# Tuning an antibody Fv against a HEAT repeat protein

The binder covers a stretch of helices and connecting loops where lysines and acidic side chains surround small hydrophobic patches. This surface belongs to a HEAT repeat domain-containing protein from a marine sediment metagenome, possibly a single domain of it. All structures and binding changes here come from computation, with nothing measured.

Target: MAENKDVEGLIGVLIHNKNKHIVKRAIFALGEIKDKKAVEPLIEVGLKSGLITIRSAAIRALGDIGSNEAVKPLTMLMNDEKEKLNVREEISEVLGKIASEEVVTSLIAALG

Starting Fv: VH: QVQLQQPGAELVKPGASVKLSCKASGYTFTDYNMHWVKQRPGHGLEWIGEIDPETGITNYNEKIQKKATLTADKSSSTAFMQLSSLTSEDSAVYYCARFVIQFGLEVWGAGTTVTVSS VL: DILLTQSPAILSVSPGERVSFSCRASQSLWKSLHWYQQRTNGSPRLLIKYASESVSGIPSRFSGSGSGTDFTLSINSVESEDIANYYCQQQSHSTQTFGSGTKLEIK

Folding the sequences together gives this model.
């Protein structure tokens, strides 16, 4: 289990580190931890990055976290004709993943 | 120290092509995208495009007539911009700048002044 | 593409005064807006990143604020070395856009 300090440190890397490979690793780690504190930084720094590899990493991490907060920004990017086709396809898959997790969560809560 | 070295001036004839260089030092060349920016005398800054020197993938400003072809040579840590079919409207200072994901265009070259004259 | 509108085109102030530069985006940027200074015969240099974040080596009199579509660069107490053009720039997934710039003059 990741500590709260680990999440804050990884968000710091995402926001401040200059090396795209280190930032990409931090994004993947944030997706694995699934702490919703990372959702806004992932949207604003990662999803809106000028670097396609960072956008793709952020899209995947947001899918892994599964927060509904990411749905609107992801949908906007998916509908942006200027975005690369493979990135738009990745968003479609991630939105499906978020929707499926929401349904499962609702079912668990109803059965409990 | 991160540095981007550009030649100071190029004089070219209308209709010709020129290849501008941007030699990077002080960092791992393939880790950062290189951007190019045009500035005509008395005008603001206009983004031309970018290249990822690791992959060669480019992205260009779709709003302007495409004059530029961006390339990168890993072995010399040098980014290049070839400008073709030059006219007087292409007379400008051309900057290279290193993109840093969270910082934008953090380090700029001194610029190359291209003068298109007969 | 996202249009950046800078106003005014020219700011003329006395030394020591506070000055503010406006940049308005045609679409929401959250905080993905950067500010650059360009002195006469110089290259642009990064002043403020992500609307309001400081950049190492930049004097503390420079600050930024705003989010969404309305962004402001401020100089708390203008100095003669601040005579320059100031540009905002948006960072997006497909393009980079600069504002038209604001020239700062000292009376």

Numbering runs sequentially along each chain, without an antibody scheme. Each variant is compared with the parent, the best design up to that point.

## 1. Light-chain Ser32Thr/Val55Glu

I'd call Ser32Thr/Val55Glu a predicted winner for binding the target. Position 32 in CDR-L1 only grazes target Glu44 with either side chain, and position 55 in CDR-L2 makes no lasting contact. Nearby, light-chain Glu53 gains a hydrogen bond to target His16, so the benefit may be indirect. Both swaps enter the parent.

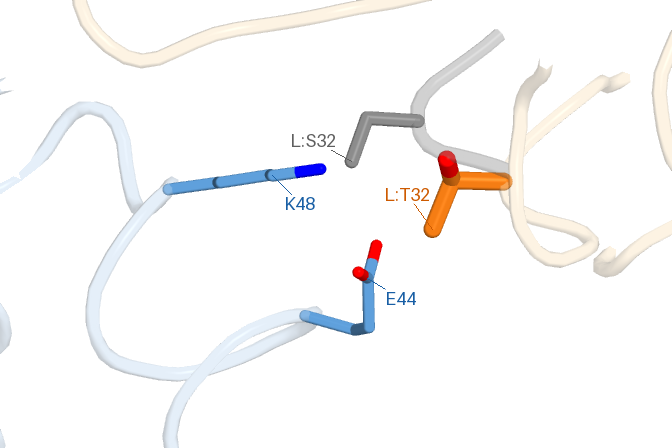
Light-chain Ser32Thr near target Glu44 and Lys48, with the old side chain gray, the new one orange and target residues blue. These views use one predicted model apiece and draw its polar contacts as dashes; a bond that most other predictions lack is treated as absent in the text.

## 2. Heavy-chain Glu106Thr/light-chain Thr95Leu

With Glu106Thr/Thr95Leu, the modelled binder grips the target worse. Glu106 in CDR-H3 rests against target Lys18 and forms a salt bridge with it, while the shorter, neutral threonine does neither. Leu95 in CDR-L3 gives up a glancing touch on target Lys82. The lost charge pair is the likelier cause, though the swaps are not separated. The parent stays.

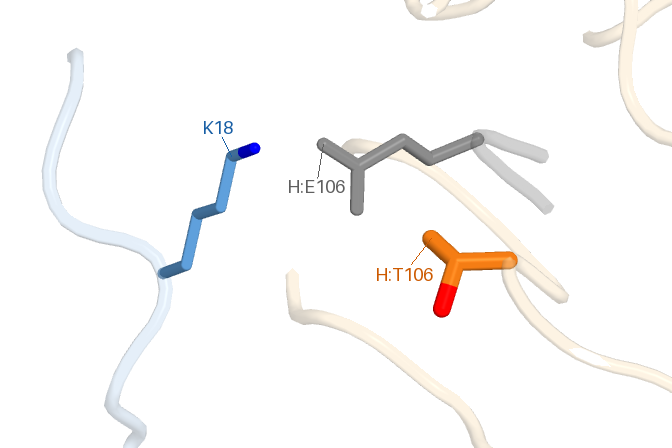
Heavy-chain Glu106Thr beside target Lys18.

## 3. Heavy-chain Gln102Leu

In this binder, Gln102Leu is predicted to reduce binding. Gln102 in CDR-H3 lies against target Ile15, His16 and Val45 and hydrogen-bonds to the Asn17 backbone. Leucine keeps the Ile15 and Val45 contacts but loses His16 and cannot form that bond. Extra hydrophobicity apparently does not repay the loss, and the swap is dropped.

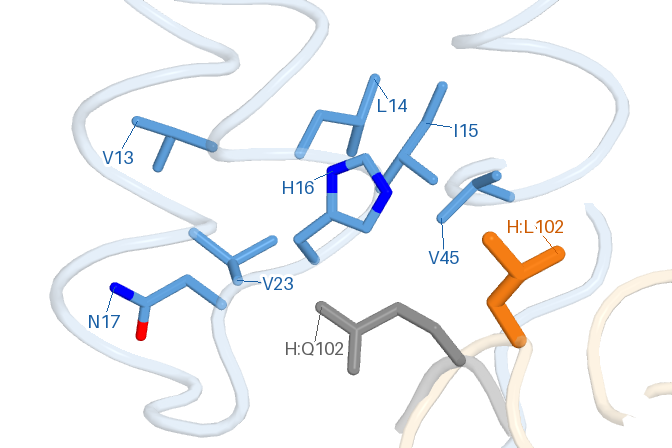
Heavy-chain Gln102Leu among target Ile15, His16, Asn17 and Val45.

## 4. Heavy-chain Gln102Ala/Phe103Arg

Gln102Ala/Phe103Arg is expected to render the binder far less potent at binding than the parent. The complex cannot be modelled reliably, so the new contacts are unknown. In the parent, Phe103 in CDR-H3 leans on target Lys18, and an arginine there could repel that lysine. Neither swap can be blamed individually, and the pair is dropped.

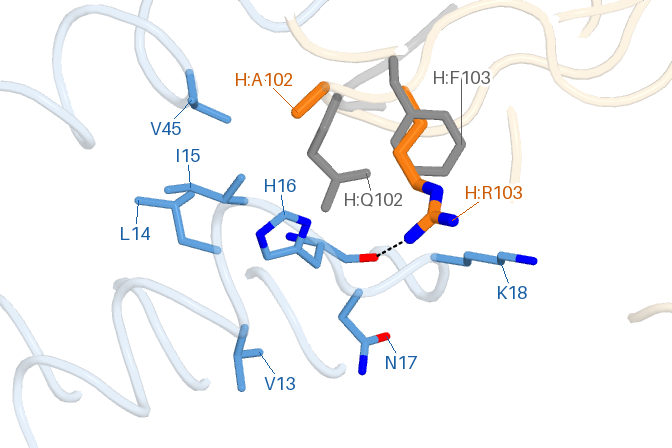
Heavy-chain Gln102Ala/Phe103Arg with target Ile15, His16, Asn17, Lys18 and Val45.

## 5. Heavy-chain Asp31Asn/light-chain Tyr50Trp

I'd call Asp31Asn/Tyr50Trp about neutral for predicted binding. In CDR-H1, position 31 trades a hydrogen bond to target His21 for contact with Asn19. In CDR-L2, Trp50 abandons the tyrosine's packing and backbone hydrogen bond at target Ile15 for Glu44 and Val45, while light-chain Trp30 loses Val45. Gains and losses seem to cancel, and the parent stays.

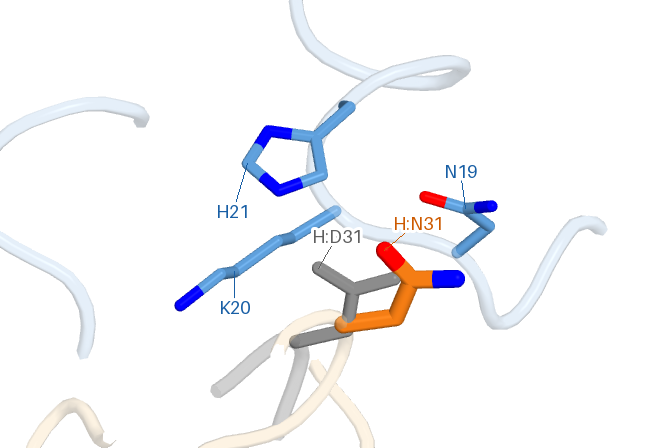
Heavy-chain Asp31Asn near target Asn19, Lys20 and His21.

## 6. Light-chain Lys31Pro/His93Phe

With Lys31Pro/His93Phe, the predicted grip on the target is worse. Phe93 in CDR-L3 touches more of the target's Asp80 to Glu83 loop, but loses the histidine's hydrogen bonds to Asp80 and the Lys48 backbone. Pro31 in CDR-L1 just brushes target Lys48, and neighbouring Trp30 shifts there from Glu44 and Val45. Either disturbance could be responsible, and neither swap is kept.

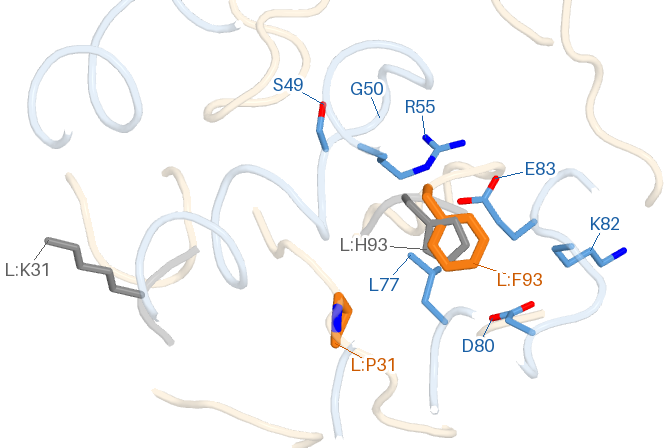
Light-chain Lys31Pro/His93Phe with target Arg55, Leu77, Asp80, Lys82 and Glu83.

## 7. Heavy-chain Asp31Glu/light-chain Trp30Tyr

In the model, Asp31Glu/Trp30Tyr reduces binding. The longer Glu31 moves its hydrogen bond from target His21 to Asn19, and the smaller Tyr30 ring keeps target Glu44 but exchanges Val45 for Lys48. Heavy-chain Glu54 loses its salt bridge to target Lys20, and light-chain Glu53 its bond to His16. The new contacts apparently fail to compensate, so the parent stays.

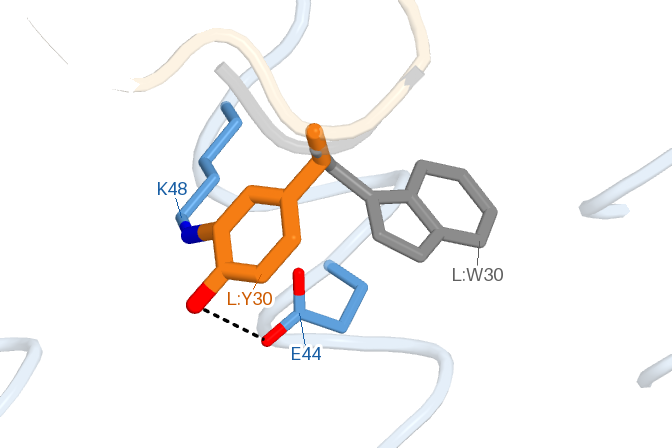
Light-chain Trp30Tyr near target Glu44 and Lys48, with the old binder laid onto the new pose.

## 8. Heavy-chain Gln102Trp/light-chain Glu53Asn

Gln102Trp/Glu53Asn may render the binder far less potent, according to the prediction. No trustworthy docking arrangement emerges. Both parent residues touch target His16, so the pair disturbs that spot from both chains. Tryptophan may also be too bulky for the glutamine's niche, although its effect is not isolated. Both swaps are dropped.

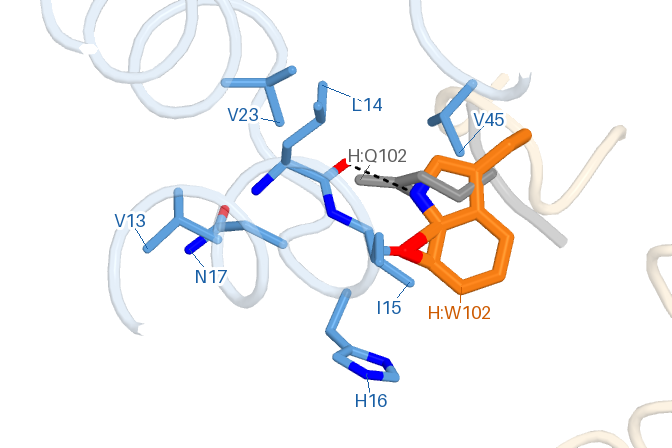
Heavy-chain Gln102Trp among target Ile15, His16, Asn17 and Val45.

## 9. Light-chain Ser94Ala

I'd call Ser94Ala essentially neutral for computed binding. Alanine sits against target Lys82 as serine does, suggesting that this CDR-L3 hydroxyl contributes little. Light-chain His93 gains a backbone hydrogen bond to target Arg55 without evident benefit. The parent keeps serine.

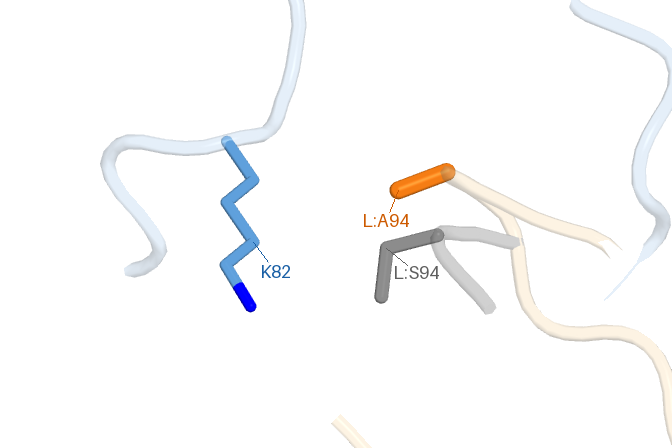
Light-chain Ser94Ala beside target Lys82.

## 10. Heavy-chain Thr30Pro

With Thr30Pro, this binder is predicted to grip the target about the same. This CDR-H1 position hydrogen-bonds to target Lys20 through its backbone, and proline preserves the bond. That probably explains why the side chain matters little. The swap is not kept.

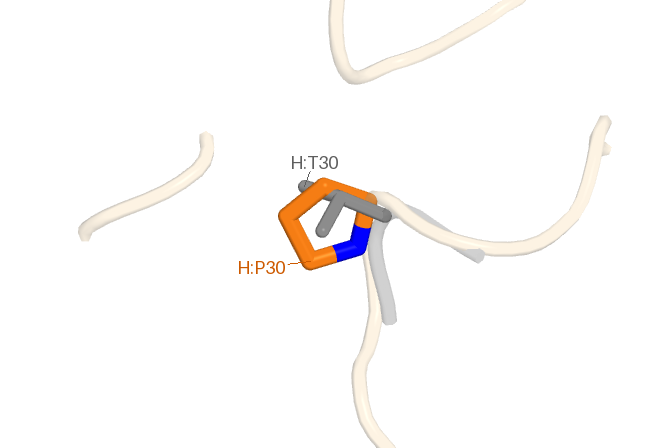
Heavy-chain Thr30Pro, with no target residue near enough to be drawn.

## 11. Heavy-chain Glu106Tyr/light-chain Trp30Arg

In this binder, Glu106Tyr/Trp30Arg lowers predicted binding. Tyr106 replaces the salt bridge to target Lys18 with a neutral hydrogen bond. Arg30 forms salt bridges with target Glu40 and Glu44 but leaves Val45, and light-chain Tyr50 and Glu53 lose their packing on Ile15 and bond to His16, respectively. The new charge pairs seem insufficient to cover these losses, and the parent stays.

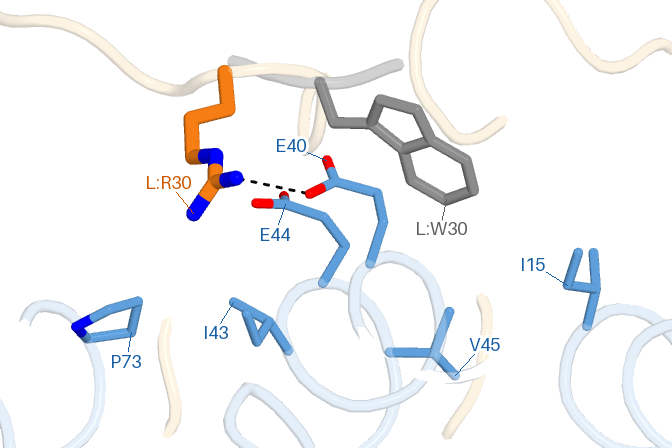
Light-chain Trp30Arg near target Ile15, Glu40, Glu44 and Val45.

## 12. Heavy-chain Gln102Ala/light-chain Gln91Arg

Gln102Ala/Gln91Arg is predicted to render the binder more potent at binding than the parent. Ala102 retains only target Val45, and heavy-chain Ile101 loses Leu51. However, Arg91 in CDR-L3 hydrogen-bonds to the backbone of target Lys48, where glutamine had no stable contact. Arginine's reach plausibly offsets the losses, though neither swap is tested alone. Alanine's success here also casts suspicion on Phe103Arg in variant 4. Both swaps join the parent.

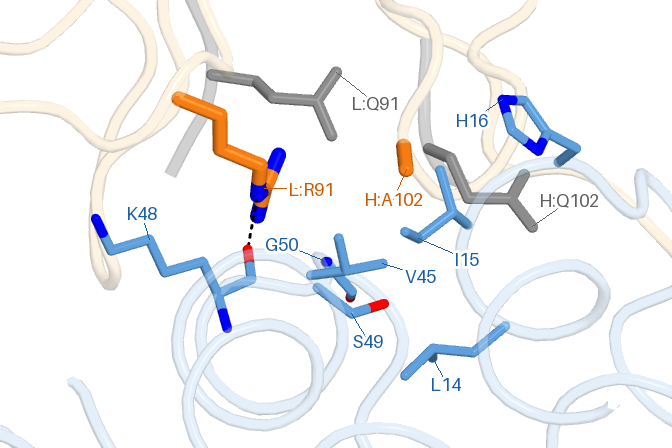
Heavy-chain Gln102Ala/light-chain Gln91Arg with target Ile15, Val45, Lys48, Ser49 and Gly50.

## 13. Heavy-chain Ile101Gly

I'd call Ile101Gly a predicted loser for binding the target. Ile101 in CDR-H3 nestles against target Lys20 and Val23, and glycine loses both contacts. Removing the side chain probably leaves a hydrophobic gap and may loosen the loop. Isoleucine stays.

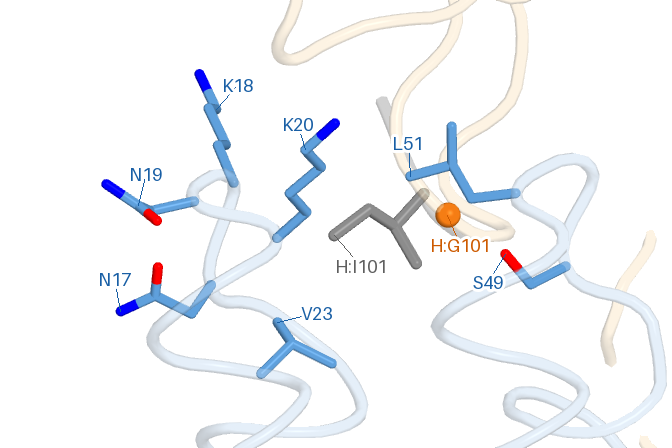
Heavy-chain Ile101Gly near target Lys20, Val23 and Leu51.

## 14. Heavy-chain Glu106Tyr

With Glu106Tyr alone, the modelled binder grips the target far worse. Tyrosine touches target Lys18 and hydrogen-bonds to it, but the salt bridge is gone, and heavy-chain Ala102 slides from target Val45 to Ile15. Together with variants 2 and 11, this suggests that the negative charge matters more than contact alone. Glutamate stays.

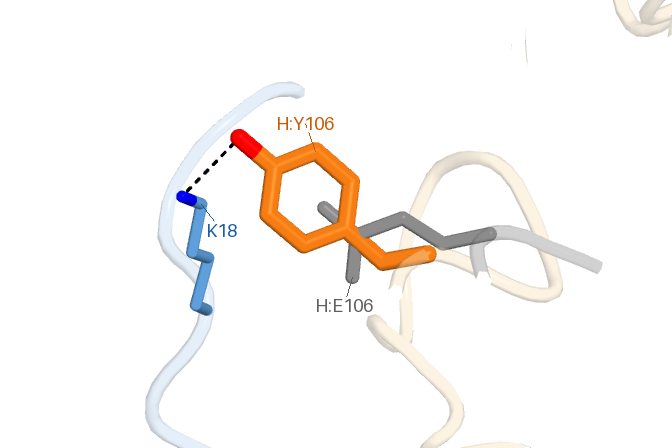
Heavy-chain Glu106Tyr beside target Lys18.

## 15. Light-chain Ser94Thr

In this binder, Ser94Thr does not appreciably alter predicted binding. Threonine keeps the contact with target Lys82, while light-chain His93 lets go of target Asp80 at no clear cost. This edge of the interface seems forgiving. The parent is unchanged.

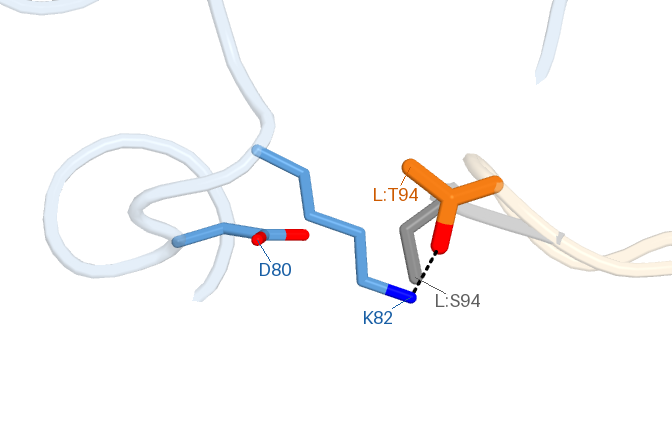
Light-chain Ser94Thr near target Asp80 and Lys82.

## 16. Heavy-chain Asn33Leu

Asn33Leu may render the binder more potent than the parent, as modelled. Asn33 in CDR-H1 hydrogen-bonds to the backbone of target Gly50 and touches Leu51. Leucine gives up the bond and lies against both residues, probably a better match for this nonpolar patch. Heavy-chain Asp31 also gains a salt bridge to target Lys20. The swap is carried forward.

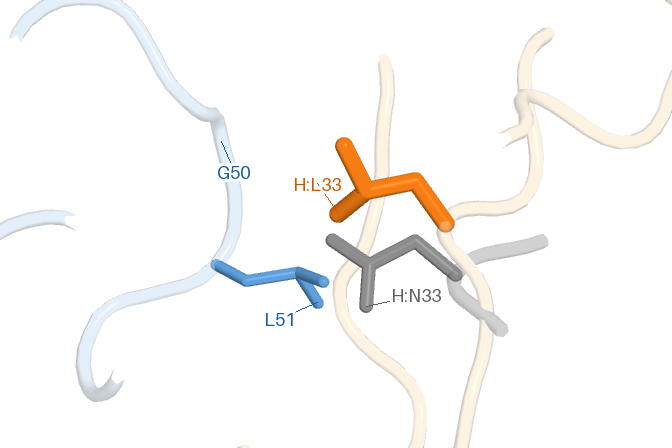
Heavy-chain Asn33Leu against target Gly50 and Leu51.

## 17. Heavy-chain Glu106Tyr

I'd call Glu106Tyr a predicted loser in the Leu33 parent. The tyrosine only skims target Lys18, losing the glutamate's packing and salt bridge. Contacts around target Lys82 reshuffle, and an unfavorable approach of heavy-chain Arg98 to target Lys18 disappears, but apparently neither makes up for the missing charge. The parent stays.

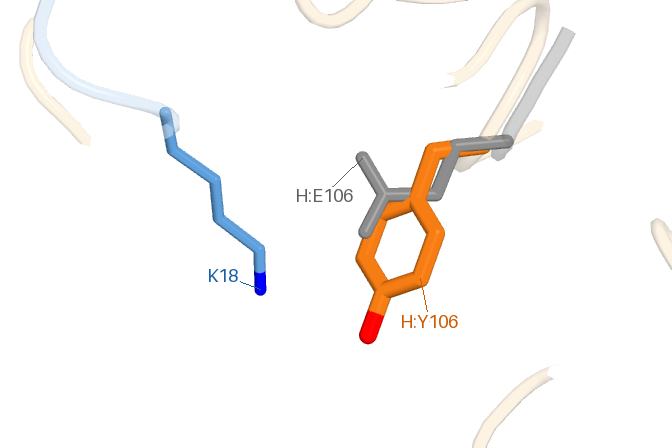
Heavy-chain Glu106Tyr next to target Lys18.

## What this target wants

The best design is variant 16, carrying heavy-chain Asn33Leu/Gln102Ala and light-chain Ser32Thr/Val55Glu/Gln91Arg. Its interface is confidently modelled, and its predicted binding is far better than that of the starting Fv.

Final Fv: VH: QVQLQQPGAELVKPGASVKLSCKASGYTFTDYLMHWVKQRPGHGLEWIGEIDPETGITNYNEKIQKKATLTADKSSSTAFMQLSSLTSEDSAVYYCARFVIAFGLEVWGAGTTVTVSS VL: DILLTQSPAILSVSPGERVSFSCRASQSLWKTLHWYQQRTNGSPRLLIKYASESESGIPSRFSGSGSGTDFTLSINSVESEDIANYYCQQRSHSTQTFGSGTKLEIK

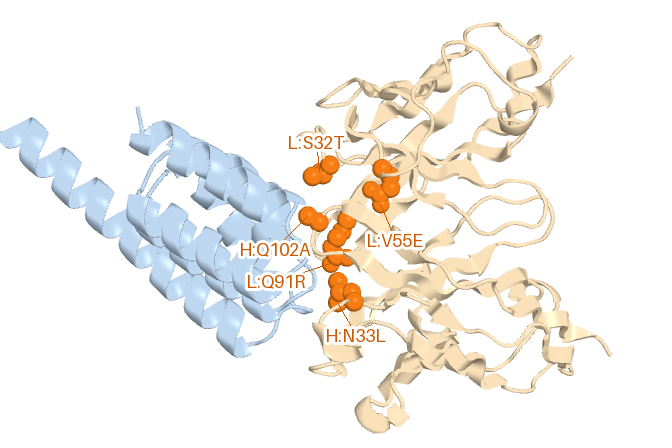
The whole final complex, with the target pale blue, the binder pale orange and side chains that differ from the start as orange spheres.

The predictions favor acidic partners for the target's lysines, above all heavy-chain Glu106 for Lys18. Heavy-chain Asp31 and Glu54 serve target Lys20 in the same way. Hydrophobic side chains suit heavy-chain positions 33, against target Gly50 and Leu51, and 101, against Lys20 and Val23. A small alanine at heavy-chain 102 works in combination with light-chain Arg91, which reaches the target Lys48 backbone.

Around target Ile15, His16 and Glu44, the favored design retains the aromatic light-chain Trp30 and Tyr50 and the hydrogen-bonding Glu53, with heavy-chain Phe103 spanning His16 and Lys18. Evidence for these comes only from paired swaps. Heavy-chain 30 and light-chain 94 tolerate the replacements tried.

The models argue against neutralizing heavy-chain 106, stripping the side chain from 101 or placing leucine at 102. More tentatively, they discourage tryptophan at heavy-chain 102 and added positive charge beside target Lys18.